# Shaping a helical minibinder against a halobacterial output domain

The target was a halobacterial output domain-containing protein from Halobacteria: MADSSIETTVEAHIHQEHADVCSAIEVCADAVAETWSTPSVTGGRAIVDPFRTRLERTGVLERLPGVLADLVVTAGYRLSAPPAPAPPYVVVTSRGVLLRATIEPGRLVVELEAFELDPERHTYSRRDGLAVSASLR

The starting binder had 66 residues: RPSARLRRLRRRLQRLMQEAYNQFEHNEELLERVEDMIDEVEETMGDEDAAEEKIDEFEEFLEDNA

Here is the predicted structure of the unmutated complex.
Amino acid sequence: MADSSIETTVEAHIHQEHADVCSAIEVCADAVAETWSTPSVTGGRAIVDPFRTRLERTGVLERLPGVLADLVVTAGYRLSAPPAPAPPYVVVTSRGVLLRATIEPGRLVVELEAFELDPERHTYSRRDGLAVSASLR
Amino acid sequence: RPSARLRRLRRRLQRLMQEAYNQFEHNEELLERVEDMIDEVEETMGDEDAAEEKIDEFEEFLEDNA
């Protein structure tokens, strides 16, 4: 129950205060998908490398540590050190972007999913928009 | 100022974490365990010997499940 309340609060905060970053991630994901000759691609490396490159070139990747720090504060905690736009704080995955922090009650994991995995076919497609989920694990 | 050793341990962790997500992209159970191991590493980064030991354990996990 307390974990669910934190998760809901963090998800709401992203939509309310970081909509511009979410939109920028969507633009980067759209640009990646626009290079595909088919609606889906196999293998996550076909997404990760070009997606990271676009996030870097547009300046979005460098903004993500600040987003994470703000989400941690919104959850009621503080990071012990400044986060970086790299693991373990920021991970570019084949599904999107993962923001991650270890805080006192557990691990705050925020997934910003731009690509959908079909596990039966091992293919990825561009999902509509950006799916935001927060979990305290 | 972080030491040269601490910076190398952080770069090593960054490499291993990215490798874990690449290797286990279709395996949510293994990725969940990866996240748990990263928590353990992060808890030890104030002690470079302990951190290196945990990073070694993480690398062994990746090798065992490769």
């Amino acid at each position: 129950m307390a974990d669910s309340s934190i998760e809901t609060t963090v998800e709401a905060h992203i939509h309310q205060e970081h909509a511009d970053v979410c939109s920028a991630i969507e633009v980067c994901a759209d640009a990646v998908a626009e290079t595909w000759s088919t609606p889906s691609v196999t293998g996550g490396r076909a997404i990760v490398d070009p997606f990271r490159t676009r996030l870097e070139r547009t300046g979005v990747l460098e903004r993500l540590p600040g987003v994470l720090a703000d989400l941690v504060v919104t959850a009621g905690y503080r990071l012990s050190a400044p986060p970086a736009p790299a693991p373990p704080y920021v991970v570019v995955t084949s599904r999107g972007v993962l923001l991650r922090a270890t805080i006192e009650p557990g691990r705050l994991v925020v997934e910003l999913e731009a690509f959908e995995l079909d596990p039966e076919r091992h293919t990825y497609s561009r999902r509509d928009g950006l799916a935001v989920s927060a979990s305290l694990r | 100022r972080p030491s040269a050793r601490l910076r190398r341990l952080r770069r090593r962790l960054q490499r291993l974490m990215q490798e874990a997500y690449n290797q286990f992209e279709h395996n949510e159970e293994l990725l969940e365990r990866v996240e748990d191991m990263i928590d353990e590493v992060e808890e030890t980064m104030g002690d470079e010997d302990a951190a290196e030991e945990k990073i070694d354990e993480f690398e062994e996990f990746l090798e065992d499940n490769a």

The site on the target combined nonpolar strand residues (V91, V92, L98) and loop prolines (P87, P88) with Y124 and several arginines (R52, R95, R100, R107). All structures and outcomes here came from computed predictions of the interface, not from binding measurements. In each round, a script made substitutions in the best binder so far, called the reference.

## The helices and their connecting loop

Round 1 tested R10F in helix 1. The starting binder could not be placed reliably on the target, so R10 had no assignable partners. The variant performed about like the reference in silico and was set aside. Its placement remained uncertain too.

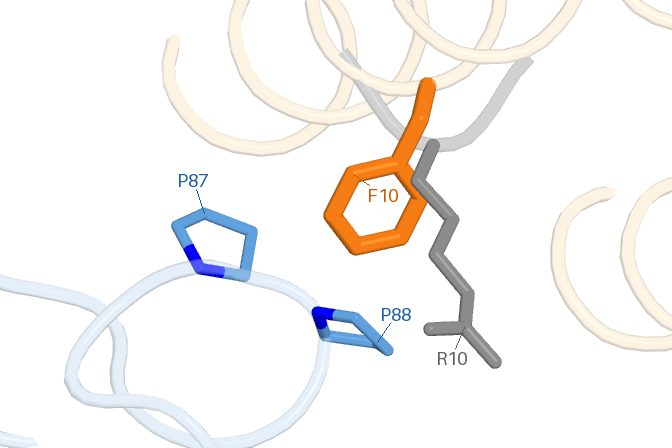
R10F near target P87 and P88, with the old side chain gray, the new one orange and target residues blue. These views use one predicted model apiece and draw its polar contacts as dashes; the text counts only contacts that most of the models share.

Round 2 made Y21F, removing the hydroxyl from a helix 1 tyrosine whose contacts were likewise unknown. The computed result was a near tie, and Y21 stayed. F21 did rest against target V91 and L98, but that nonpolar contact brought no clear advantage in this background.

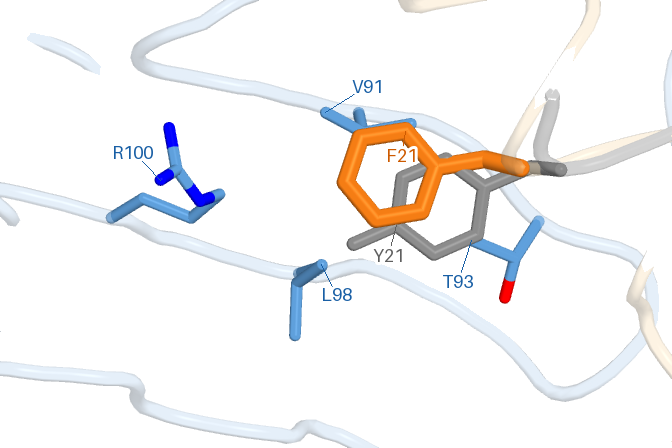
Y21F with target V91, T93, L98 and R100.

In round 3, I38K put a charge in place of a helix 2 isoleucine, also without assignable partners. It underperformed in silico and was dropped. No dependable binding geometry emerged, so contacts could not explain the loss.

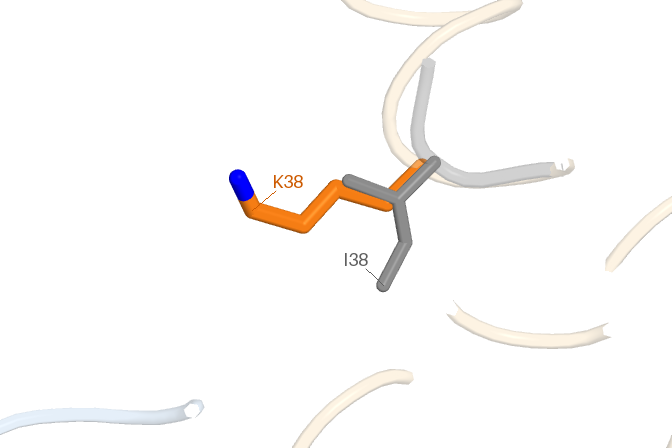
I38K, with the old binder laid onto the new pose and no target residue close enough to draw.

Round 4 introduced E25I in the loop after helix 1, where the glutamate's contacts were undefined. This variant outperformed the reference in silico and replaced it. I25 lay against target T93 and R95. A branched hydrocarbon can cover a threonine methyl and the aliphatic stem of an arginine, which may have helped the binder settle.

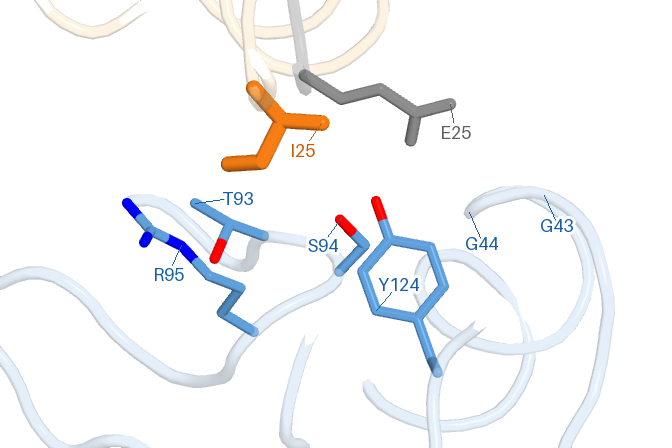
E25I with target T93, S94, R95 and Y124.

Round 5 changed the neighboring residue with H26N. The histidine had only grazed target L117 and H122. Asparagine outperformed it in silico and was carried forward. N26 formed hydrogen bonds to target R95 and Y124 while packing against L117, suggesting that a compact amide fitted these polar partners better than the ring had.

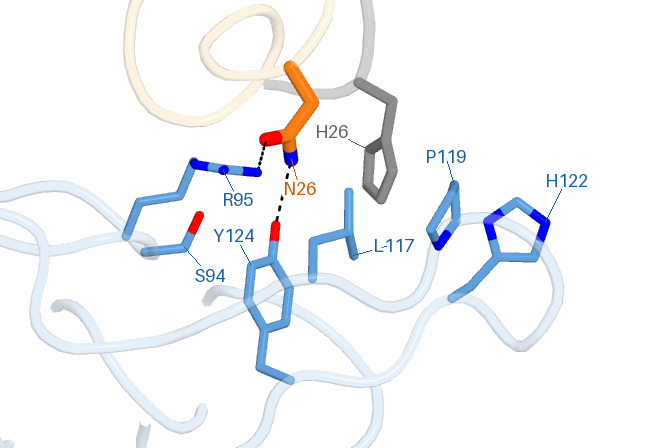
H26N with target R95, L117, H122 and Y124.

## The nonpolar strand patch and its surroundings

Round 6 tried Y21T, where the tyrosine lay against target V91. The two designs were roughly level in silico, leaving the reference unchanged. T21 still reached V91, so a small side chain apparently sufficed for that contact.

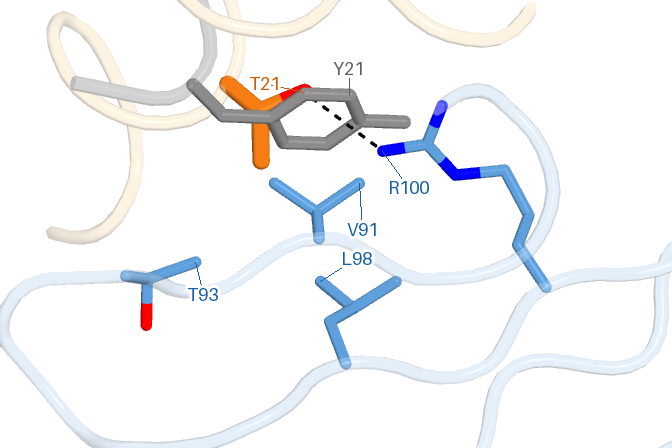
Y21T with target V91, T93, L98 and R100.

Round 7 combined Q18V/N26D/E35K/D36K. Binder Q18 had hydrogen-bonded to target R52 and the V92 backbone, and N26 had engaged target R95, Y124 and L117. On helix 2, E35 had formed salt bridges with target R100 and R107, and D36 with R107. The combination underperformed severely in silico and was discarded. The binder no longer had a reliable placement. Lost hydrogen bonds and lysines facing arginines were plausible causes, although no single substitution could be blamed.

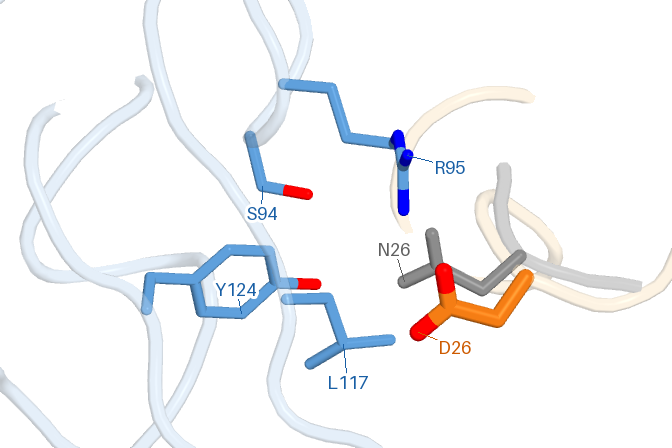
N26D, with the variant laid onto the earlier pose beside target S94, R95, L117 and Y124.

Round 8 applied Y21F to a reference that now carried E25I/H26N, with Y21 contacting target V91. In silico, the variant outperformed the reference, and F21 was kept. Its ring met target V91, L98 and R100, while binder Q14 gained contact with target P87. A wholly nonpolar ring probably covered this patch better than tyrosine or the short threonine. The contrast with round 2 suggested that the benefit depended on the loop substitutions already being present.

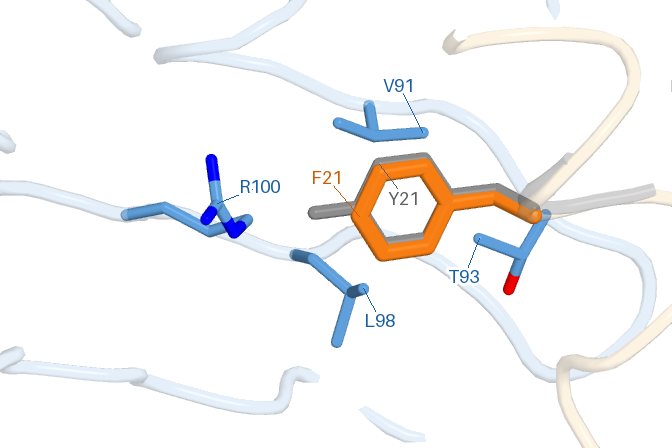
Y21F beside target V91, T93, L98 and R100.

## The margins of the interface

Round 9 placed E28P at the start of helix 2, where the glutamate had no persistent target partner. Computed performance hardly moved, and E28 was retained. Proline made no lasting contact either, and may have been tolerated because a helix's first turn does not need its missing amide hydrogen.

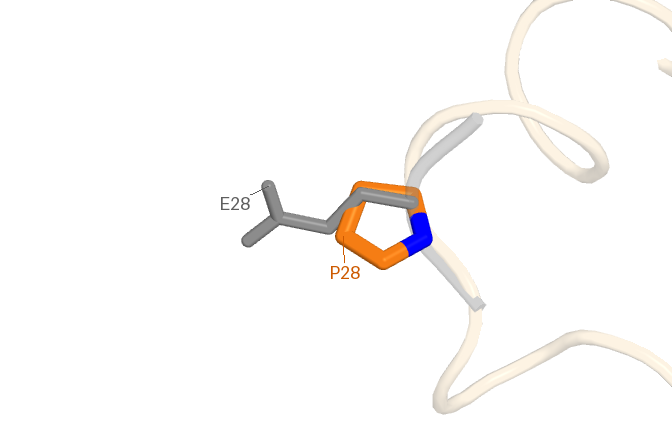
E28P, with no target residue close enough to draw.

In round 10, N22T replaced a helix 1 asparagine that brushed target V48 and V92. Threonine underperformed in silico and was not adopted. It made only glancing contact with target R45 and V48, which did little to explain the decline.

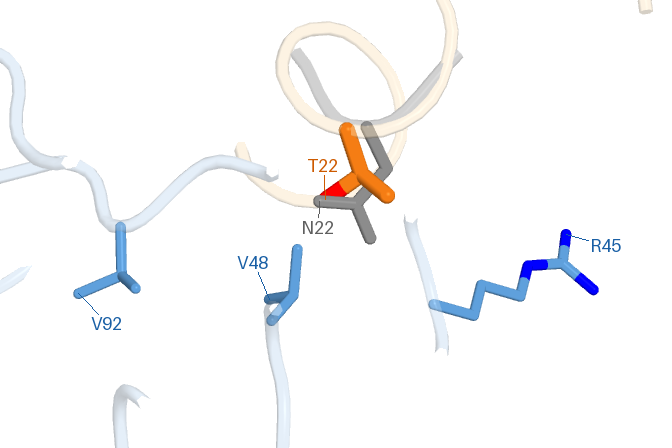
N22T with target R45, V48 and V92.

Round 11 made E19Q, neutralizing a helix 1 residue that did not consistently reach the target. The variant underperformed by a wide margin in silico, so E19 stayed. Q19 also lacked a regular partner, leaving the loss unexplained by contacts. Longer-range attraction to the arginine-rich site, or interactions within the binder, might have mattered.

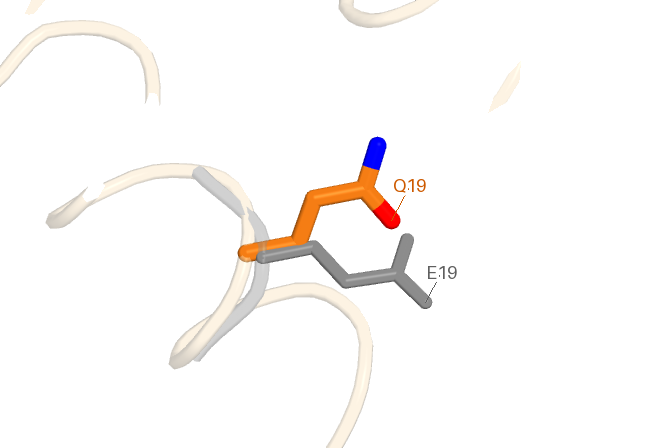
E19Q, with no target residue near enough to show.

## The loop and helix 2 along the target's arginines

Round 12 tested Q14M/I25H/N26M/E35D. Binder Q14 had rested on target A86 and P87, I25 on target T93 and R95, and N26 had engaged target R95, Y124 and L117. Binder E35 had paired with target R100 and R107. The set greatly underperformed in silico and was rejected.

Binder M14 kept target P87, H25 kept target R95, and D35 preserved the salt bridges, but M26 merely skimmed R95. Binder F21 also lost target L98, and D36 its bridge to target R107. Losing the loop's hydrogen bonds may have contributed, though that effect was not isolated.

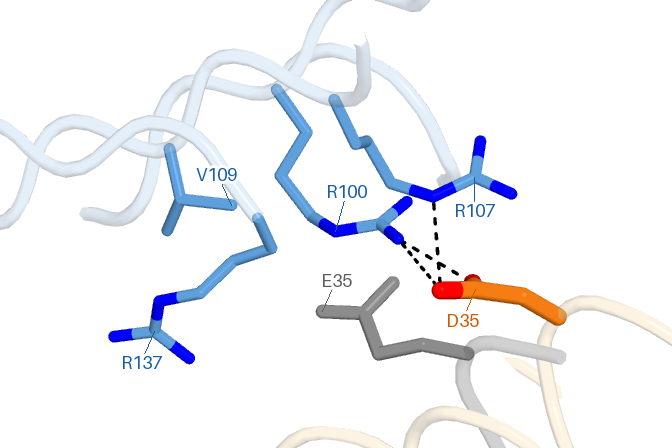
E35D with target R100, R107, V109 and R137.

Round 13 made I25T/N26W/E28D/E35L. Binder I25, N26 and E35 began with those same partners, and E28 with no stable one. This variant also underperformed heavily in silico and was dropped.

The binder shifted on the target. T25 made only faint contacts, W26 lay on target R45 with a backbone hydrogen bond to Y124, and L35 rested on target R100. New salt bridges joined binder D28 to target R95 and binder D39 to target R100. However, binder Q14, Q18 and F21 lost their respective contacts with target P87, V92 and L98. The added charge pairs apparently could not compensate for the disturbed fit.

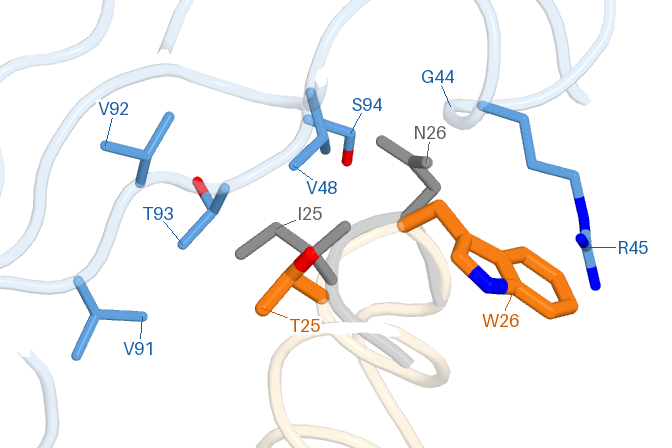
I25T/N26W, with the old binder laid onto the new pose near target R45, V48, V91, V92 and T93.

Round 14 examined D39I, at a helix 2 aspartate that formed a salt bridge with target R107. Isoleucine underperformed sharply in silico, and the reference stood. I39 scarcely reached R107, and binder E35 lost its backbone hydrogen bond to that arginine. The carboxylate had probably helped hold this stretch of helix against the target.

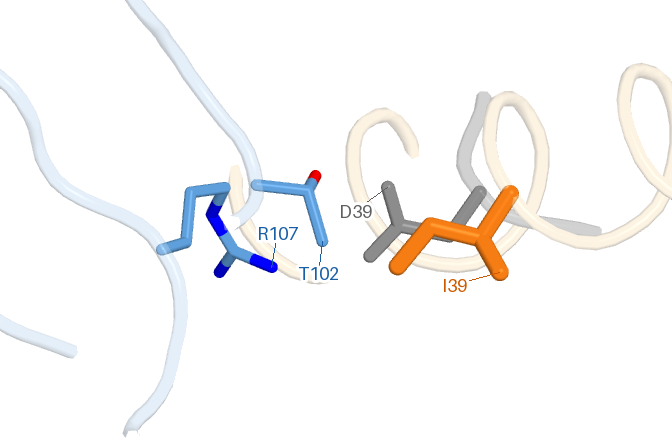
D39I with target T102 and R107.

Round 15 combined L6A/N22D/E35H/E53Q. Binder L6 in helix 1 and E53 in helix 3 had no lasting target contacts, N22 lightly touched target V48 and V92, and E35 bridged target R100 and R107. Together the substitutions outperformed the reference in silico, and all were carried forward.

H35 made side-chain and backbone hydrogen bonds to target R100 and lay against R107. D22 just reached target V48, while A6 and Q53 had no regular partners. Target R100 also gained packing from binder I38 and a salt bridge from binder D39, though it lost contact with binder F21. Helix 2 may have engaged R100 more effectively, but no substitution could be credited alone.

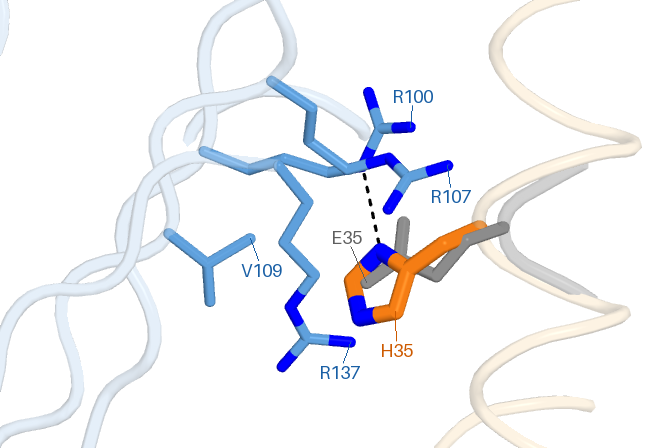
E35H with target R100, R107, V109 and R137.

Round 16 tried D39H. The aspartate now bridged target R100 and R107 and hydrogen-bonded to T102. In silico the variant underperformed by a large margin, and D39 remained. H39 made only marginal contact with target R100 and T102. Taken with D39I, this suggested a need for negative charge that neither a hydrocarbon nor a largely neutral polar ring could meet.

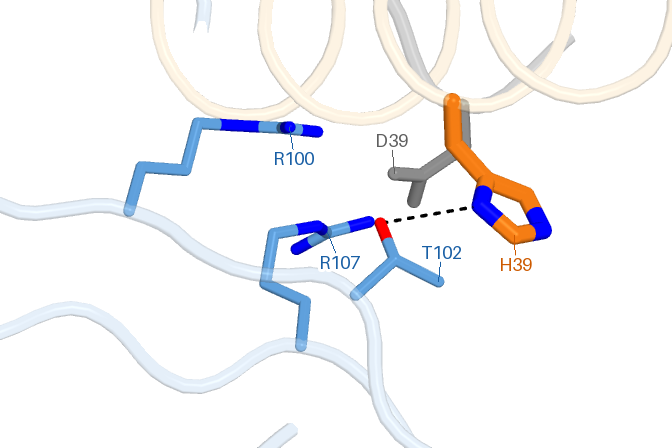
D39H with target R100, T102 and R107.

## Helix 1 beside the contact surface

Round 17 introduced L13F at a helix 1 leucine with no sustained target contact. The variant outperformed the reference in silico and succeeded it. F13 had no sustained contact either, but binder H35 gained a backbone hydrogen bond to target R107. The effect was presumably indirect, perhaps through altered packing of the binder's helices.

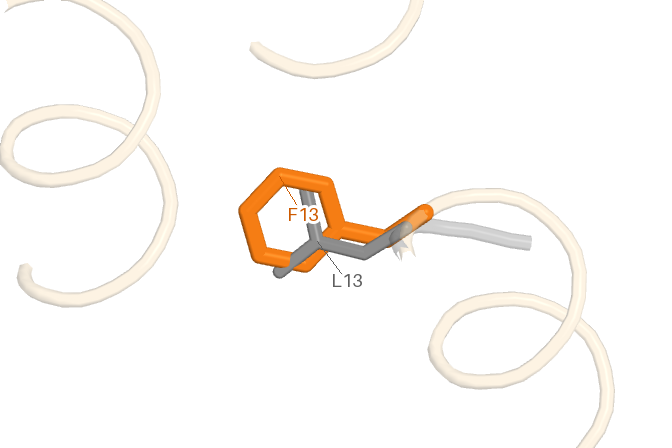
L13F, with no target residue close enough to draw.

## The whole interface

The best design carried L6A/L13F/Y21F/N22D/E25I/H26N/E35H/E53Q, had a confidently predicted interface and far outperformed the start in silico: RPSARARRLRRRFQRLMQEAFDQFINNEELLERVHDMIDEVEETMGDEDAAEQKIDEFEEFLEDNA

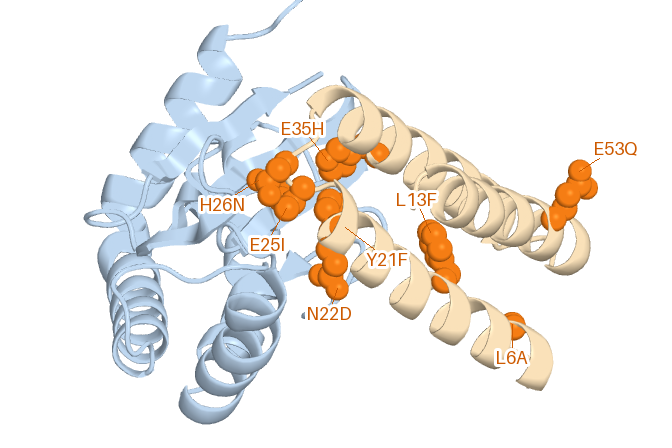
The final complex, with the target pale blue, the binder pale orange and side chains differing from the start as orange spheres.

On helix 1, the predictions favored a nonpolar ring at position 21 against target V91 and L98. Nearby, the Q18 amide hydrogen-bonded to target R52 and the V92 backbone, Q14 to the target P87 backbone, and M17 covered target P87 and P88, although none of these was tested alone. In the binder's loop, they favored a branched hydrophobic residue at 25 against target T93 and R95, and a small amide at 26 for target R95 and Y124.

On helix 2, they favored aspartate at 39, facing target R100, R107 and T102. Acidic binder residues E32 and D36 also paired with target R107, while hydrogen-bonding H35 and nonpolar I38 engaged target R100. The predictions argued against removing the charge at binder position 39 or 19, placing lysine at 38 or threonine at 22, and making combined changes that sacrificed the loop's hydrogen bonds or set lysines opposite the target's arginines.